# Nanobody interface with a DUF3553 domain-containing protein

The target was a DUF3553 domain-containing protein from Alphaproteobacteria.

Target sequence: MAPDLMFSDSEIVTPGAWIRLPDQPDWGKGQVQSVVGPRVTVNFENRGKQVLNTHAIVLDVVQEARPPRG

Starting nanobody, numbered sequentially: EVQLVESGGGLVQPGGSLRLSCAASGRTSGIAIMAWFRQAPGQEREFVAGIIVFEDITLYADSVRGRFTNSRDNSKNTLYLQMNSLRAEDTAVYYCAADLAYSEDEYSRPSQYEYWGQGTLVTVSS

Predicted complex (target, then binder):
């Protein structure tokens, strides 16, 4: 058995990533502003800044955060 | 899906008290905020009180602060609103609302909430 992706919703969400909530498609994509445990703050195109509890919410990473230059 | 069912509304005299309940069922583990709104005839729905579920922080409209107490029973997924010192202007249909996210700046707007109960009528009259 292999995991489908290393990008399962709750494990790889980092500040700067772009995400979408499949259950809330009208919110558009959002950029992650902060991650503190299960609390993820996201700025959505169509809903503004929202705080999510990611232990119970499915999200898709649309674009990973760009790594710092280095 | 989340379902919300309110209860506890009724007729009460000015100065009296009521306790409203909102039972949540379905996929409740994802709820970030639960709130009470109220709507008098000819008025828009207005925020009354809320609770940020996983931070256990309560929020109140200025018009009810000190008179109403919002609380939650985690074991029953139930939100309560204890309303004391009731006034005629508190007469309204009271709605329970919930959402999977909350906005620090706009939690008092009805458009921030996806899930709504059917409402329970509170009438404050002598």
């Amino acid at each position: 058995m292999a995991p489908d992706l290393m990008f399962s919703d709750s494990e790889i969400v980092t500040p700067g990533a772009w995400i979408r909530l499949p259950d809330q498609p009208d919110w558009g994509k959002g950029q992650v502003q902060s991650v503190v445990g299960p609390r993820v703050t996201v700025n959505f195109e169509n809903r503004g800044k929202q705080v999510l509890n990611t232990h119970a919410i499915v999200l898709d990473v649309v674009q990973e955060a760009r790594p710092p230059r280095g | 899906e989340v379902q919300l069912v309110e209860s506890g509304g009724g007729l009460v005299q000015p100065g009296g008290s009521l306790r409203l309940s909102c039972a949540a069922s379905g996929r409740t583990s994802g709820i970030a905020i639960m709130a009470w709104f109220r709507q008098a005839p000819g008025q828009e729905r207005e925020f009354v009180a809320g609770i940020i579920v996983f931070e256990d922080i309560t929020l109140y409209a200025d018009s009810v602060r000190g008179r109403f107490t919002n609380s939650r029973d985690n074991s029953k997924n139930t939100l309560y609103l204890q309303m004391n010192s009731l006034r005629a202007e508190d007469t309204a249909v009271y709605y329970c609302a919930a959402d999977l996210a909350y906005s620090e700046d706009e939690y008092s707007r009805p458009s921030q909430y996806e899930y709504w109960g059917q409402g329970t009528l509170v009438t404050v009259s002598s």

All structures and effects on binding described here were computed by a prediction model, not measured in a laboratory.

## The CDR loops and the target's strands

The first mutant was Arg27His/Ser111Gly. In the starting binder, Arg27 of CDR1 formed a salt bridge with target Asp23, and the backbone of CDR3's Ser111 hydrogen-bonded to target Arg47. Predicted affinity roughly matched that of the parent (the best design so far), which was retained. His27 only grazed target Ala56, suggesting that the salt bridge was dispensable. Gly111 kept the backbone bond, which needs no side chain.

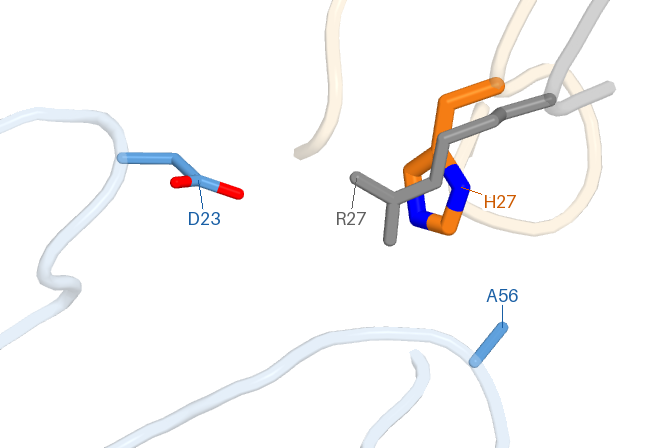
Arg27His with target Asp23 and Ala56, showing the old side chain in gray, the new one in orange and target residues in blue. Only one of the repeated predictions is pictured each time, with dashes for its possible hydrogen bonds; the discussion ignores those that don't recur across predictions.

Phe54Trp/Tyr102His changed two aromatic residues. Phe54 in CDR2 lay against target Arg39, Leu52 and Asn53, while Tyr102 in CDR3 rested on target Val51 and shared a backbone hydrogen bond with it. For this mutant, binding was predicted to deteriorate, and the parent stayed. The binder could not be placed reliably, so neither swap could be singled out.

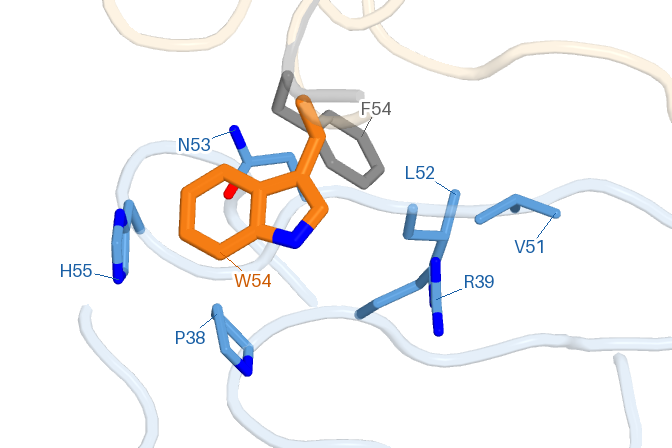
Phe54Trp with target Pro38, Arg39, Val51, Leu52, Asn53 and His55.

Tyr102Phe/Tyr113Arg removed the hydroxyl from the ring beside target Val51 and replaced a CDR3 tyrosine that brushed target Arg47. The computed effect was about neutral, and neither swap was kept. Phe102 preserved both the packing and the backbone bond, so the hydroxyl seemed unnecessary here. Arg113 made no lasting contact. Elsewhere, binder Asp99 lost its salt bridge to target Arg47, and binder Gln112 its hydrogen bond to target Gln50.

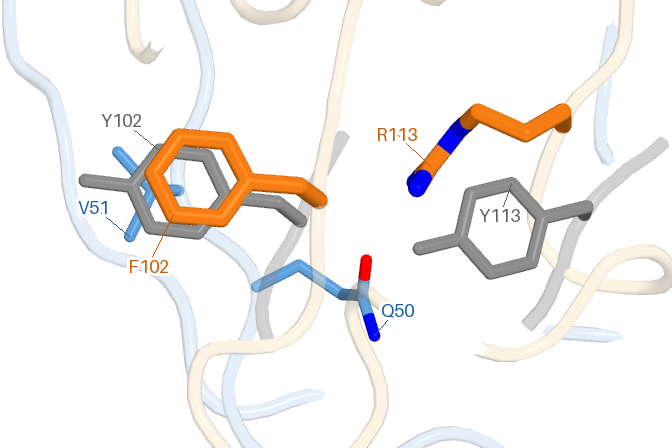
Tyr102Phe/Tyr113Arg with target Gln50 and Val51.

## CDR3 near target Gln50, Ile57 and Trp27

Gln112Ser shortened a residue that hydrogen-bonded to target Gln50 and, through its backbone, to target Arg47. Following this swap, modelled binding was reduced, so Gln112 remained. No dependable complex emerged. Serine may have been too short to reach Gln50, but the previous mutant had lost that bond without evident cost, leaving this explanation incomplete.

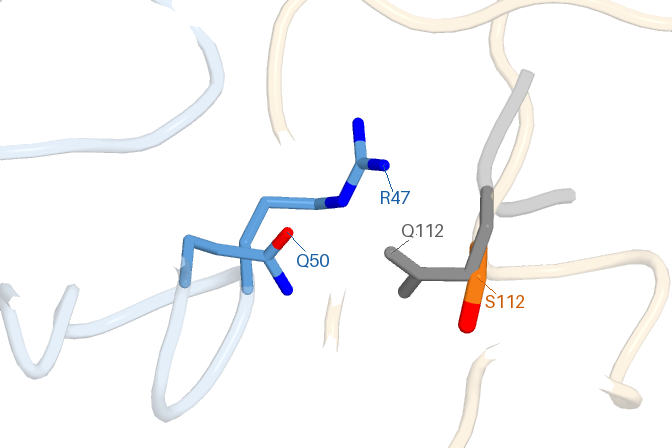
Gln112Ser with target Arg47 and Gln50.

Leu100Phe put an aromatic ring in place of a leucine that leaned on target Ile57. This mutant was expected to bind about as well as the parent and was not adopted. Phe100 also met just Ile57, so the larger side chain apparently found no extra surface in this setting.

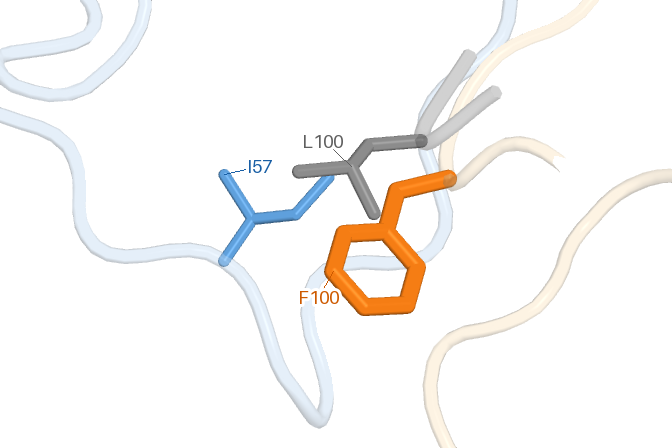
Leu100Phe with target Ile57.

Ala101Gly removed a methyl group that sat against target Trp27 and Gln50. Predicted affinity was about level with the parent's, and alanine stayed. The mutant's position on the target was uncertain, however, making this weak evidence that the methyl was expendable.

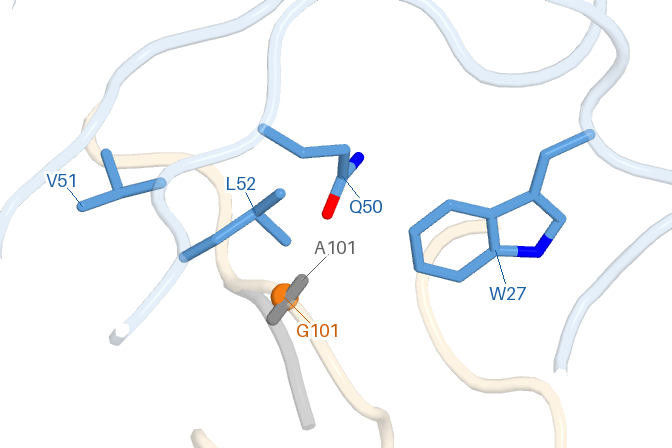
Ala101Gly with target Trp27, Gln50, Val51 and Leu52.

## CDR1 and the target loop at Ala56

Gly30Ser added a small polar side chain where the binder only skimmed target Ala56 and Ile57. For this mutant, binding was predicted to improve, and it became the parent. Ser30 hydrogen-bonded to the backbone of Ala56. Loops often leave backbone groups free to pair with a short hydroxyl side chain, which plausibly explained the gain.

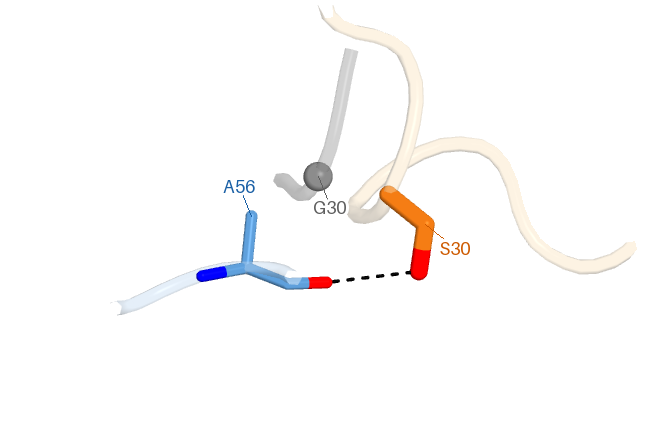
Gly30Ser with target Ala56.

## CDR3 and the target's arginines

Asp99Val replaced an acid that contacted target Trp27 and formed a salt bridge with target Arg47. The computed effect was unfavorable, and the swap was dropped. No trustworthy arrangement of the complex was found. Lost charge pairing may have contributed, but Tyr102Phe/Tyr113Arg had tolerated losing that bridge, so the branched, nonpolar valine may also have disturbed the loop.

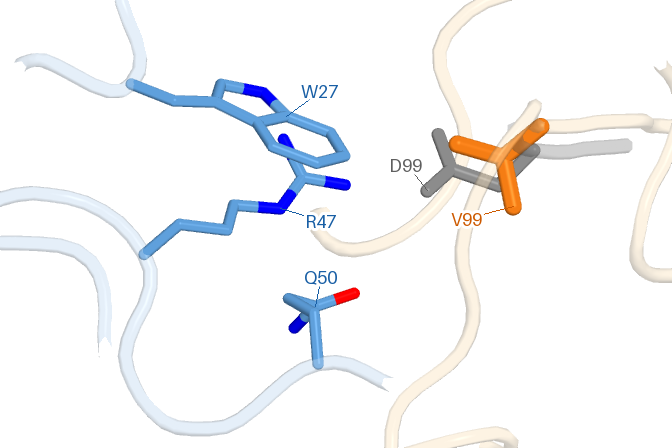
Asp99Val with target Trp27, Arg47 and Gln50.

Glu104Gly/Ser111Gly placed two glycines in CDR3. Glu104 had formed a salt bridge with target Arg39 and touched target Val51, while Ser111 bonded through its backbone to target Arg47. Following these swaps, modelled binding was greatly reduced, and the parent stood. The binder had no well-defined placement. Since Ser111Gly had been tolerated in another pairing, losing the glutamate was the likelier cause, although the glycines together might have loosened the loop.

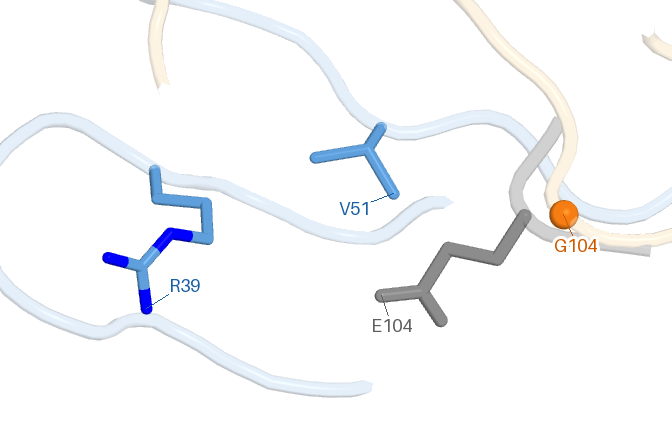
Glu104Gly with target Arg39 and Val51.

## The target surface around Val51, Leu52 and Asn53

Ile31Gln/Leu100Phe combined swaps in CDR1 and CDR3. Ile31 had no consistent partner, and Leu100 in this parent touched target Gln24 and Ile57. The mutant was expected to bind better and became the new parent.

Phe100 now nestled among target Leu21, Gln24, Trp27, Leu52 and Ile57, a largely hydrophobic patch suited to a phenyl ring. The backbones of binder Ser29, Gln31 and Phe100 all hydrogen-bonded to target Asn53, and binder Phe54 reached target Pro38. Binder Arg27 traded its salt bridge for a bond to the backbone of target Ala56, while binder Ser30 lost its bond there and binder Asp99 lost its bridge to target Arg47. Because Leu100Phe alone had been neutral, the ring's fit probably depended on the altered CDR1, which now held both Ser30 and Gln31.

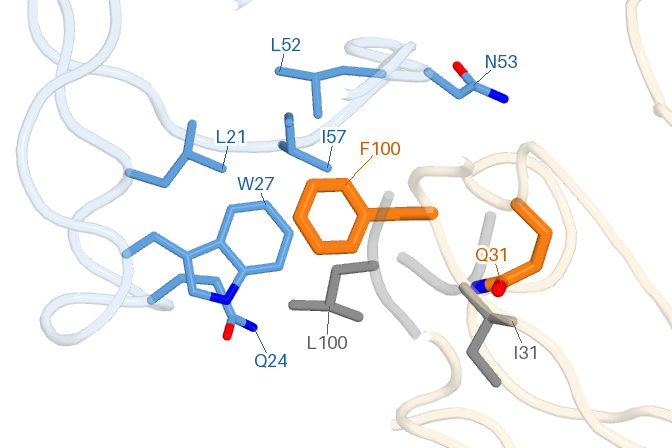
Ile31Gln/Leu100Phe with target Leu21, Gln24, Trp27, Leu52, Asn53 and Ile57.

Phe54Trp/Ser103Gln enlarged the ring lying against target Pro38, Arg39 and Asn53, along with a CDR3 serine in slight contact with target Lys49 and Gln50. Predicted affinity fell far below the parent's, and the pair was discarded. Trp54 met target Arg39, Val51, Leu52 and Asn53, and Gln103 hydrogen-bonded to target Gln50. Apart from the departure from Pro38, these contacts offered little explanation for so large a drop.

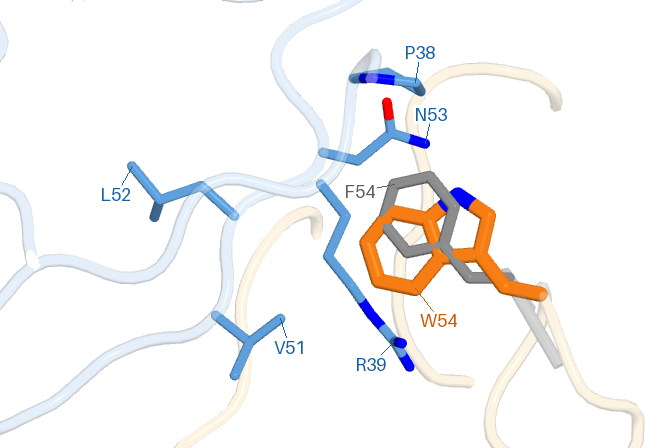
Phe54Trp with target Pro38, Arg39, Val51, Leu52 and Asn53.

Tyr102Arg/Ser103Ile changed neighbors in CDR3. Tyr102 hydrogen-bonded to target Arg39 in addition to its packing and backbone bond with target Val51, and Ser103 lightly touched target Lys49 and Gln50. For this mutant, binding was predicted to deteriorate sharply, so the parent was kept. The binding geometry was unresolved. An arginine near target Arg39 could have been repelled, but isoleucine's share was unknown.

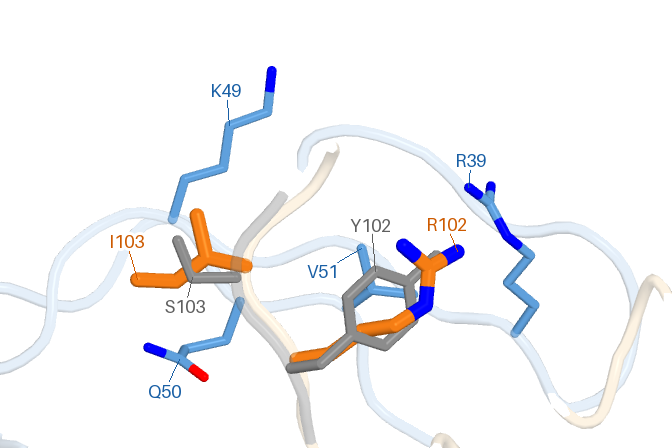
Tyr102Arg/Ser103Ile with target Arg39, Lys49, Gln50 and Val51.

Ser29Arg/Phe100His altered a CDR1 serine whose backbone bonded to target Asn53, together with the ring in the hydrophobic patch. The computed effect was strongly unfavorable, and neither swap went forward. No credible bound structure was obtained. The smaller, more polar histidine may have suited the patch poorly, or arginine may have crowded CDR1.

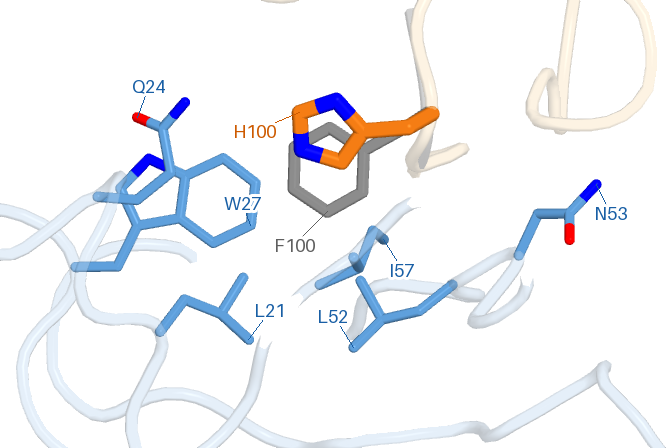
Phe100His with target Leu21, Gln24, Trp27, Leu52, Asn53 and Ile57.

Ser29Gly/Tyr113Gly stripped the side chains from that same serine and from a tyrosine that no longer engaged the target. Following these swaps, modelled binding was essentially unaltered, and the parent remained. Gly29 kept the backbone bond to target Asn53, Gly113 found no partner, and binder Glu104 came against target Val51. Neither removed side chain appeared essential.

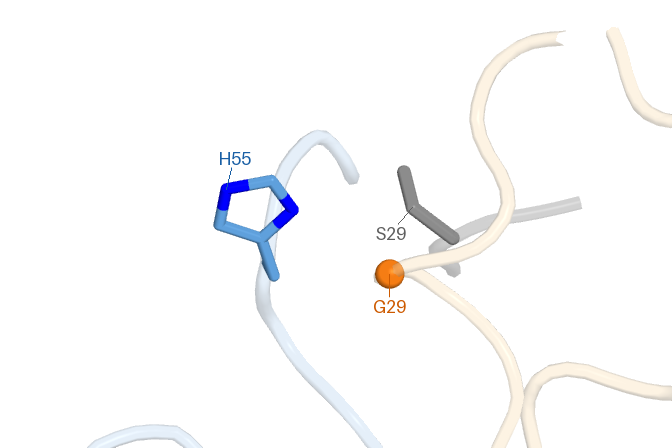
Ser29Gly with target His55.

## CDR2 and the far end of CDR3

Phe54Met/Tyr113Arg put a flexible side chain in place of the ring beside target Pro38, Arg39 and Asn53, and a charge at the unengaged Tyr113. Predicted affinity decreased steeply relative to the parent, which was retained. Met54 touched the same residues, Arg113 made no stable contact, and binder Glu104 gained contact with target Val51, so the contacts did not explain the loss. Earlier tolerance at position 113 suggested that methionine was a poor substitute for the flat, rigid ring, although it was never tested alone.

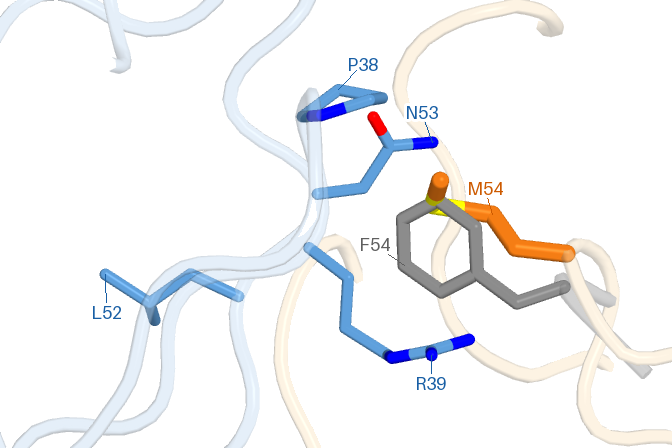
Phe54Met with target Pro38, Arg39, Leu52 and Asn53.

Val53Leu/Arg109Ser changed a CDR2 and a CDR3 residue, neither in regular contact with the target. This mutant was expected to bind better and took over as parent. Neither new residue engaged the target, but binder Ser30 gained a hydrogen bond to the backbone of target His55. The benefit was presumably indirect, perhaps through loop shape, and could not be assigned to either swap.

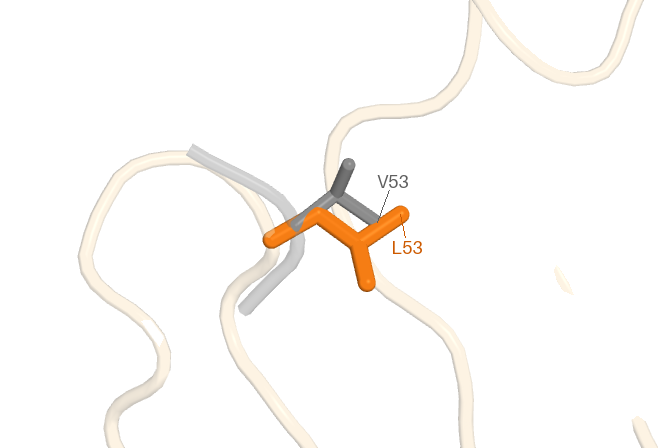
Val53Leu, with no target residue near enough to be drawn.

## The target patch around Leu21 and Trp27

Phe100Tyr added a hydroxyl to the ring surrounded by target Leu21, Gln24, Trp27, Leu52 and Ile57. For this mutant, binding was predicted to deteriorate greatly, and phenylalanine stayed. Tyr100 hydrogen-bonded to Gln24 and kept the aliphatic contacts and the backbone bond to target Asn53. However, it no longer lay against Trp27, and binder Ser30 lost its bond to target His55. Accommodating the hydroxyl probably shifted the ring, at a cost the new bond did not repay.

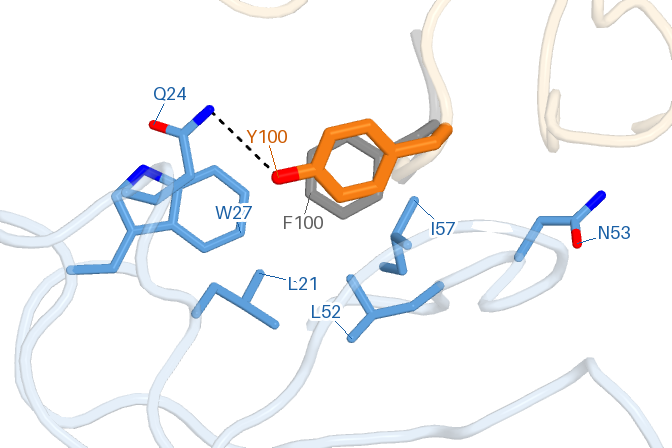
Phe100Tyr with target Leu21, Gln24, Trp27, Leu52, Asn53 and Ile57.

## The whole interface

The best design carried Gly30Ser/Ile31Gln/Val53Leu/Leu100Phe/Arg109Ser. It was predicted to bind far better than the starting nanobody, with moderate confidence in the modelled interface.

Final sequence: EVQLVESGGGLVQPGGSLRLSCAASGRTSSQAIMAWFRQAPGQEREFVAGIILFEDITLYADSVRGRFTNSRDNSKNTLYLQMNSLRAEDTAVYYCAADFAYSEDEYSSPSQYEYWGQGTLVTVSS

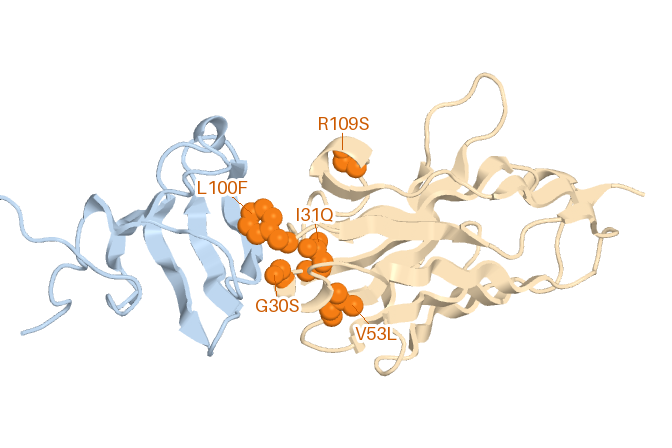
The final complex, with the target in pale blue, the binder in pale orange and side chains that differ from the start as orange spheres.

The predictions favored phenylalanine at binder position 100, seated in the target's hydrophobic patch with Ala101 alongside. They paired it with a CDR1 that offered backbone bonds from positions 29 and 31 to target Asn53, and a small hydroxyl at 30 for the target's loop backbone. They also favored phenylalanine at binder position 54 against target Pro38 and Arg39, and tyrosine or phenylalanine at 102 against target Val51. Binder Glu55 supplied a salt bridge to target Arg39 but was never varied, while Leu53 and Ser109 together appeared to help without direct contact.

The predictions argued against a polar ring at binder position 100, valine at 99 and serine at 112. Less certainly, because the swaps came in pairs, they disfavored tryptophan or methionine at 54, histidine or arginine at 102, and glycine at 104. Overall, they favored closely fitting phenyl rings supported by hydrogen bonds involving the backbone.